Engineer: The target is a UTRA domain-containing protein from Rhizobium, possibly just one domain of it: SLKVQGFDATMRIVELTAIDTPSAFIPLFGKKCALLERLHVVNDEPIALGRSFLPAFMAELEREIAEQQPTYALLKDKAGADIVSAEIAIGARPGPPRVTSLIGTAESAVLLVLERSSYFETGACAEKSEFFIRPERYQFVLGSRMPDR

The starting design is a 72-residue minibinder: MEEELTVEELIRLLEQRRDELPDFAFEYAHDVAAQSGEDIEYLSVPVRVDPEENRIKIRLEFSTKSREEEEE

Predicted complex (target, then binder):
Amino acid sequence: SLKVQGFDATMRIVELTAIDTPSAFIPLFGKKCALLERLHVVNDEPIALGRSFLPAFMAELEREIAEQQPTYALLKDKAGADIVSAEIAIGARPGPPRVTSLIGTAESAVLLVLERSSYFETGACAEKSEFFIRPERYQFVLGSRMPDR
Amino acid sequence: MEEELTVEELIRLLEQRRDELPDFAFEYAHDVAAQSGEDIEYLSVPVRVDPEENRIKIRLEFSTKSREEEEE
């Protein structure tokens, strides 16, 4: 996903905190969850905002660690469980005002939206994440893991 | 492109590159397995288009269980 785009990218924490779980996610996380929002920056340009809803204990992450690692690594360390499945949806929609403001695009600019739900071996939800991505950055990303290298 | 795209135009461009889309899911699965030092034992990446929601859905299922290849 964003990893392919961000080999030279950095992440900046926008938000890392415990919140009341949105009603749609209560069956997944219970009444409390962690919100992790990170701005992805390539060559000093913000290109994406990631929003991750995570189990509540993830709100206790050190911010410096959360800026350095992808969510699956953070989850493995804290939960002690493997992620074994995911559902990914890729779509497009106008960016919400907060997102377009943080990324620096025009108001209501259409963004590529990647949604990922990941699950532990136990069946419990490990993350519900959304990545709002500037479309022009994504069209360079479809590099392949194919053995041609 | 520097032109602003509508939702429909962006989805159409993604569909034109549909065969390349599973690569993101493969990278995710391999990254998860690599951090644990385990092999991927099973990997499935079906791709579907959902025109009513303007989305391309990718279901990724894999196992990172330790290999016991058996009677080792």
């Amino acid at each position: 996903s964003l990893k392919v785009q961000g080999f030279d990218a950095t992440m900046r924490i926008v938000e890392l905190t415990a919140i009341d779980t949105p009603s749609a996610f209560i069956p997944l996380f219970g009444k409390k969850c962690a919100l992790l929002e990170r701005l992805h920056v390539v060559n000093d340009e913000p290109i994406a905002l990631g929003r991750s809803f995570l189990p509540a204990f993830m709100a206790e992450l050190e911010r410096e660690i959360a800026e350095q690692q992808p969510t699956y690594a953070l989850l493995k360390d804290k939960a002690g469980a493997d992620i074994v499945s995911a559902e990914i949806a890729i779509g497009a929609r106008p960016g919400p005002p907060r997102v377009t403001s943080l990324i620096g695009t025009a108001e209501s600019a259409v963004l590529l939206v990647l949604e990922r739900s990941s699950y532990f071996e136990t069946g419990a939800c490990a993350e519900k994440s959304e990545f709002f991505i500037r479309p022009e950055r994504y069209q360079f990303v479809l590099g392949s893991r194919m053995p041609d290298r | 492109m520097e032109e602003e795209l509508t939702v429909e135009e962006l989805i159409r461009l993604l569909e034109q590159r549909r065969d390349e889309l599973p690569d993101f899911a493969f990278e995710y699965a391999h990254d998860v397995a690599a951090q644990s030092g385990e092999d991927i034992e099973y990997l499935s990446v079906p791709v579907r288009v959902d025109p009513e929601e303007n989305r391309i859905k990718i279901r990724l299922e894999f196992s990172t269980k330790s290999r016991e290849e058996e009677e080792e």

How does it sit?

Analyst: Its third strand pairs with a target strand through backbone hydrogen bonds at target Val84, Ala86, Ile88 and Ile90. Its first helix lies across a largely hydrophobic surface, reaching from target Ala92 to Tyr72. Every structure and outcome here comes from a computational prediction, with nothing measured in an assay.

Engineer: What does swapping binder arginine 17 to tryptophan do?

Analyst: It scores below the start, which remains our reference, the best design so far. Arg17 has no steady target contact, and the variant has no reliable pose, so the contacts offer no explanation.

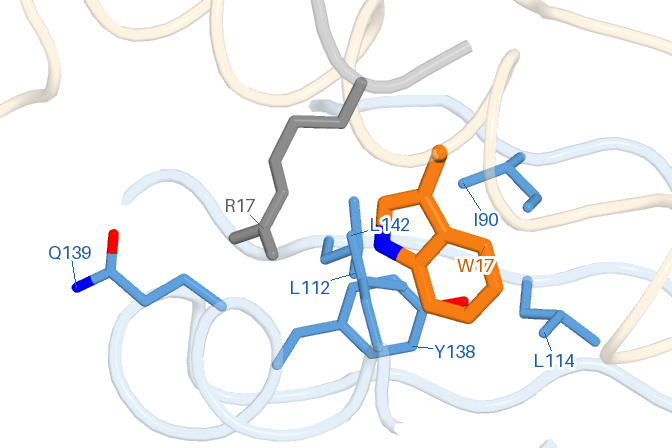
Arginine 17 to tryptophan, overlaid on the earlier pose near target Tyr138 and Leu142, with the old side chain gray, the new orange and target residues blue. Dashes in these pictures mark polar contacts in a single prediction; only those that persist from model to model count as bonds in the text.

Engineer: And arginine 55 to tryptophan?

Analyst: It scores about level, so the reference stays. A salt bridge to target Glu115 gives way to packing on target Ala89, Ile90, Gly91, Val113 and Glu115, which may offset the lost charge pair.

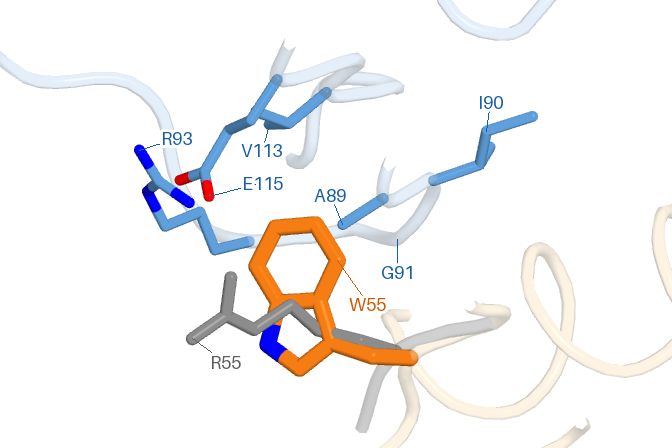
Arginine 55 to tryptophan beside target Ala89, Val113 and Glu115.

Engineer: Isoleucine 58 to glycine?

Analyst: That scores far below the reference. Ile58 packs on target Ile88 and pairs with its backbone; with glycine, no dependable pose emerges. Losing the side chain probably loosens the strand.

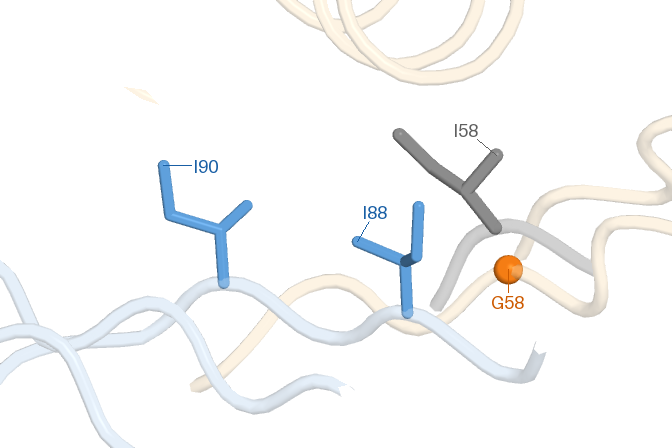
Isoleucine 58 to glycine near target Ile88 and Ile90.

Engineer: What about isoleucine 11 to phenylalanine?

Analyst: It scores far above the reference and replaces it. Ile11 rests on target Gly91, whereas Phe11 only grazes target Ala92. However, binder Val7 gains target Pro94, and binder Leu10 gains target Val110 and Leu111, so the ring may help indirectly by reseating the helix.

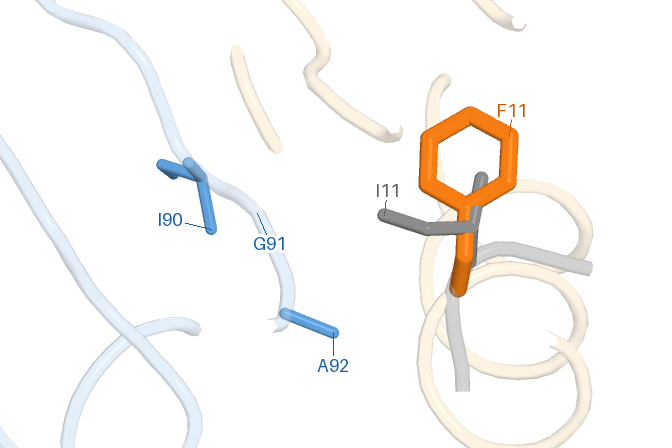
Isoleucine 11 to phenylalanine beside target Gly91 and Ala92.

Engineer: How about leucine 13 to phenylalanine, arginine 55 to lysine and leucine 60 to valine together?

Analyst: The trio scores above the reference, and all three carry forward. Phe13 packs on target Tyr138, which leucine only brushes. Lys55 keeps the bridge to target Glu115 and adds Ala89. Val60, a natural strand former, keeps target Ala86 and adds Ile88. Any of them could be responsible.

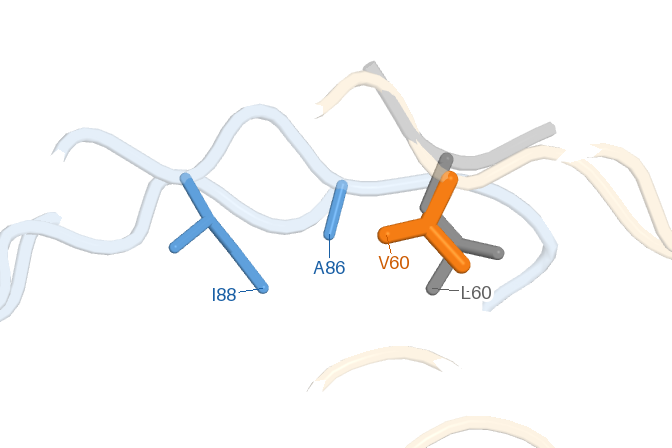
Leucine 60 to valine beside target Ala86 and Ile88.

Engineer: Isoleucine 56 to valine?

Analyst: The score barely moves, and the reference holds. Both residues bond to target Ile90 through the backbone, which needs no extra methyl group.

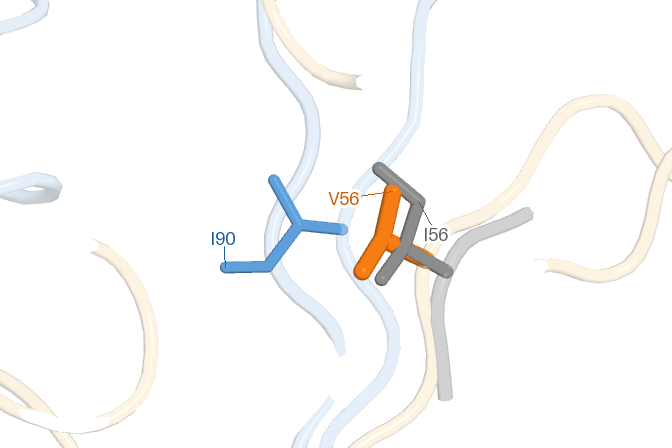
Isoleucine 56 to valine beside target Ile90.

Engineer: Isoleucine 58 to lysine?

Analyst: This round scores far below the reference. The backbone bond to target Ile88 gives way to an uncertain pose. Taken with glycine, that suggests the position needs hydrophobic, strand-favoring bulk.

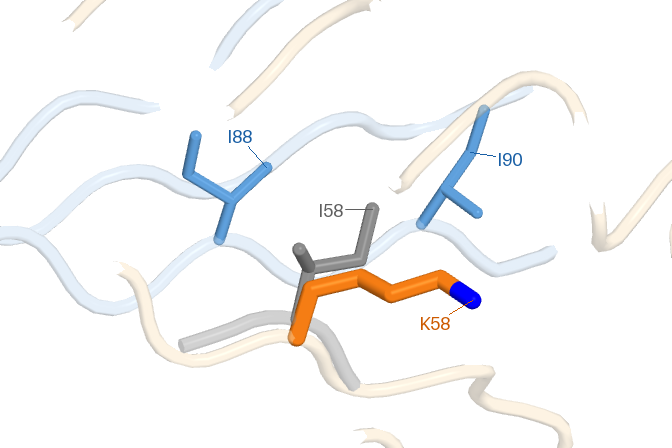
Isoleucine 58 to lysine near target Ile88 and Ile90.

Engineer: Glutamate 27 to alanine, lysine 55 to histidine and valine 60 to isoleucine?

Analyst: Together they score far below the reference. Ala27 loses glutamate's faint contacts with target Lys3, Ser144 and Arg145. His55 drops the bridge to target Glu115 and only skims the strand, while Ile60 keeps valine's contacts. No single swap can be blamed.

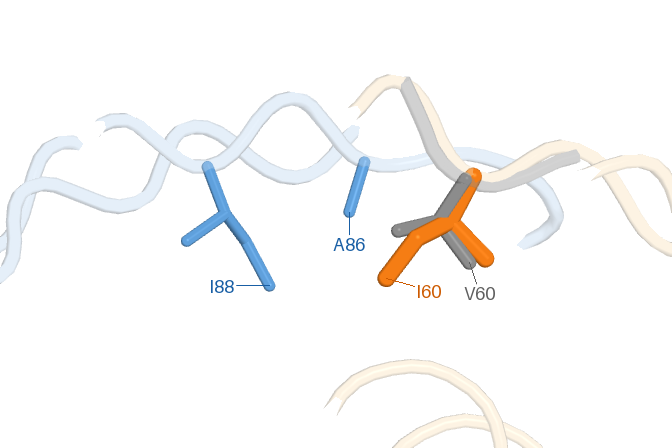
Valine 60 to isoleucine beside target Ala86 and Ile88.

Engineer: What happens with tyrosine 28 to tryptophan?

Analyst: It scores above the reference and takes its place. Tyrosine packs on target Tyr72 and Arg116 and hydrogen-bonds to target Ser118 and Glu127. Tryptophan keeps only Arg116 but adds target Ile83 and Ala86, so broader hydrophobic packing seems to outweigh those bonds. Binder Glu27 also gains a salt bridge to target Lys3.

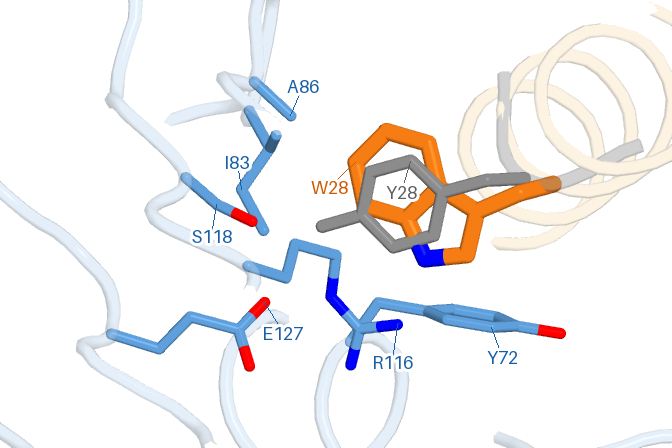
Tyrosine 28 to tryptophan among target Tyr72, Ile83, Ala86 and Arg116.

Engineer: Leucine 21 to phenylalanine, phenylalanine 24 to histidine and tryptophan 28 to glutamate?

Analyst: The result scores far below the reference. The pose changes, and none of the three keeps a steady contact. Previously Leu21 covers target Ile90, Val141 and Leu142, Phe24 covers target Leu114 and Val141, and Trp28 fills the neighboring site. Added polarity plausibly disrupts this greasy patch, though the swaps can't be separated.

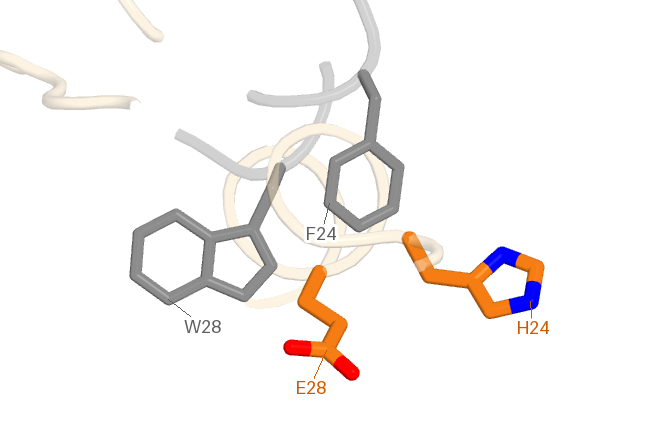
Tryptophan 28 to glutamate and phenylalanine 24 to histidine, with the old binder overlaid on the new pose and no target residue near enough to draw.

Engineer: Aspartate 31 to serine, isoleucine 56 to lysine and glutamate 61 to lysine?

Analyst: These score far below the reference, with no trustworthy pose. In the reference, Asp31 packs on target Tyr72, Ile56 pairs with target Ile90, and Glu61 grazes target Val84 and Ser85. Lys56 might unsettle the strand, but it isn't tested alone.

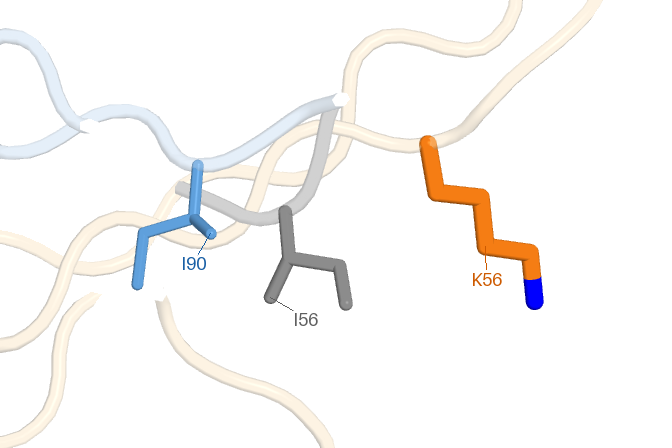
Isoleucine 56 to lysine, overlaid on the earlier pose near target Ile90.

Engineer: Phenylalanine 24 to tyrosine, tryptophan 28 to glutamate and serine 36 to tyrosine?

Analyst: That combination scores far below the reference. Tyr24 keeps phenylalanine's contacts. Glu28 forms a salt bridge with target Arg116 but abandons Ile83 and Ala86. Tyr36 trades serine's hydrogen bonds to target Lys76 and Asp82 for bonds to Ala73 and Asp77, plus packing on Lys76. The new polar links apparently can't replace the lost packing, though no swap is isolated.

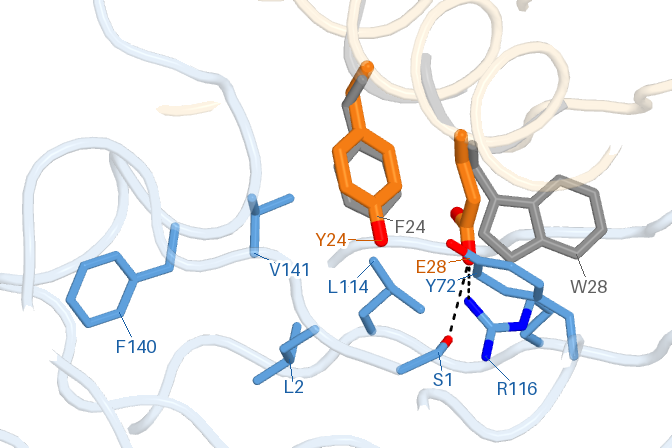
Phenylalanine 24 to tyrosine and tryptophan 28 to glutamate near target Leu114, Arg116 and Val141.

Engineer: Phenylalanine 62 to leucine?

Analyst: It scores below the reference. Both residues pack on target Val84 and pair with its backbone. Elsewhere, binder Glu27 loses its bridge to target Lys3, and binder Ser36 its bond to target Lys76, but the cause is unclear.

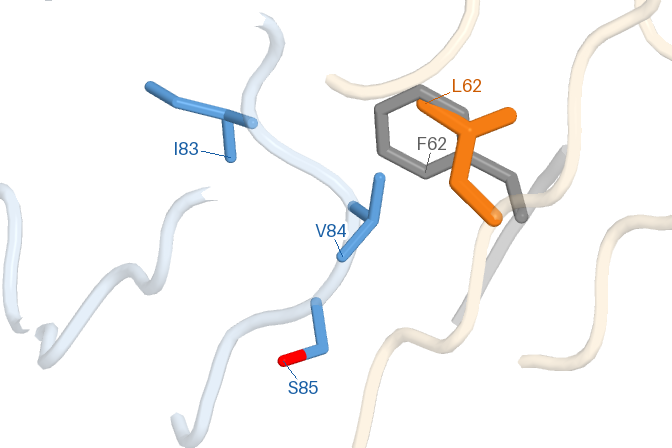
Phenylalanine 62 to leucine beside target Ile83, Val84 and Ser85.

Engineer: Valine 7 to tryptophan, asparagine 54 to leucine and lysine 55 to leucine?

Analyst: Their score lands far below the reference. Trp7 keeps target Arg93, Pro94 and Val110 but loses Ala92. Leu54, like asparagine, hardly reaches the target, and Leu55 gives up target Ala89 and Glu115. Binder Leu10 and Leu14 lose packing too, so the helix may be displaced, though by which swap is unknown.

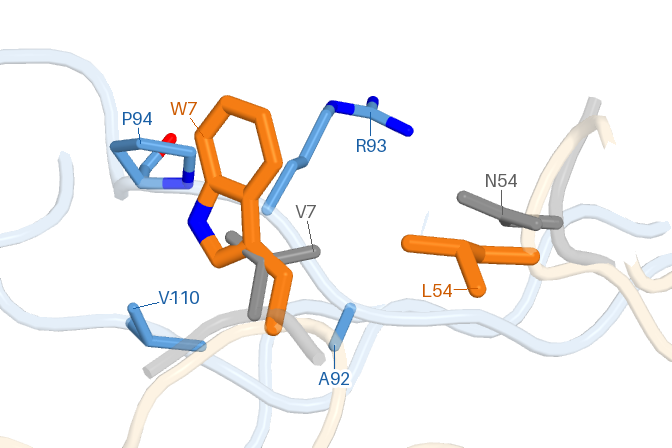
Valine 7 to tryptophan and asparagine 54 to leucine near target Ala92, Pro94 and Val110.

Engineer: Valine 7 to proline, glutamine 35 to alanine and glutamate 41 to lysine?

Analyst: They score about even with the reference, which stays. Pro7 keeps valine's contacts except target Ala92. Ala35 retains target Tyr72 but loses Ala73 and Lys76. Position 41 makes no steady contact either way.

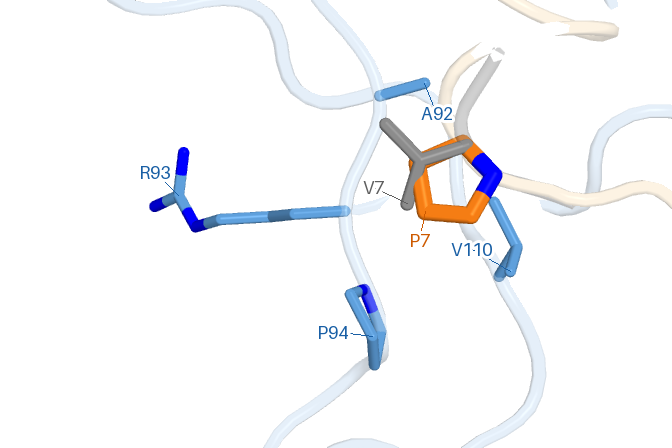
Valine 7 to proline beside target Ala92, Arg93, Pro94 and Val110.

Engineer: And glutamine 35 to alanine alone?

Analyst: Its score is essentially unchanged, and the reference stands. Again only the contact with target Tyr72 survives, so glutamine's longer reach looks dispensable. The same links to target Lys3 and Lys76 vanish as with Leu62, suggesting they don't explain that drop.

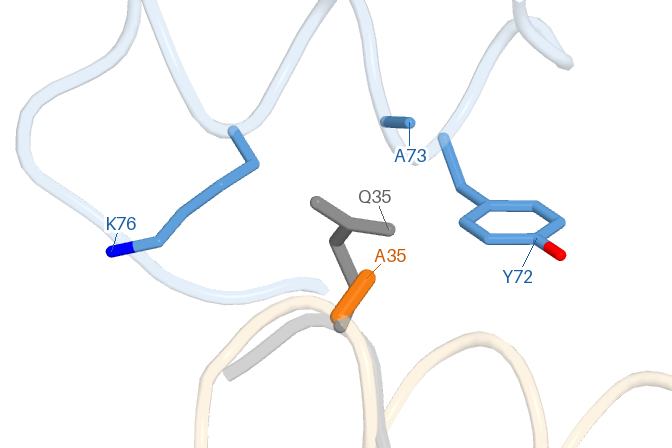
Glutamine 35 to alanine beside target Tyr72, Ala73 and Lys76.

Engineer: Which design comes out best?

Analyst: The one carrying Phe11, Phe13, Trp28, Lys55 and Val60. It scores far above the start, with a confidently predicted interface: MEEELTVEELFRFLEQRRDELPDFAFEWAHDVAAQSGEDIEYLSVPVRVDPEENKIKIRVEFSTKSREEEEE

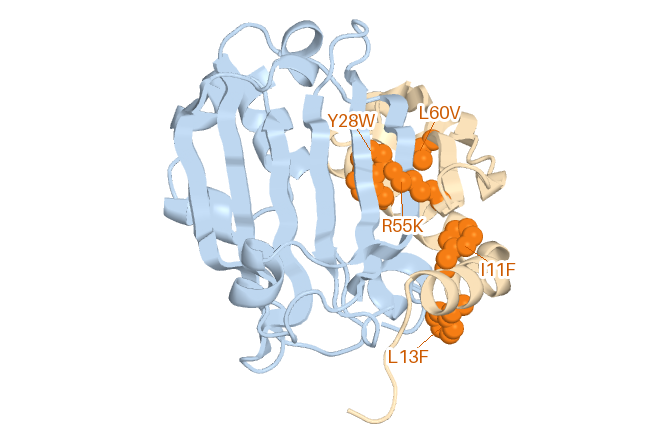
The final complex, with the target pale blue, the binder pale orange and side chains that differ from the start as orange spheres.

Engineer: So what does this target want?

Analyst: The predictions favor a paired strand beside a hydrophobic helix face. On the binder's strand, that means isoleucine or valine at 56, isoleucine at 58, valine at 60 and phenylalanine at 62, running along target Ile90 to Val84. Lys55 suits target Glu115, though its bridge seems replaceable.

On the binder's helix, they favor phenylalanine at 11 and tryptophan at 28, the latter against target Ile83, Ala86 and Arg116. The best design also places Val7, Leu10, Phe13, Leu14, Leu21 and Phe24 over the nonpolar surface between target Pro94 and Leu142. Position 35 tolerates trimming.

They disfavor glycine or lysine at 58, leucine at 62 and tryptophan at 17. Glutamate at 28 and lysine at 56 also look risky, though both appear only alongside other swaps.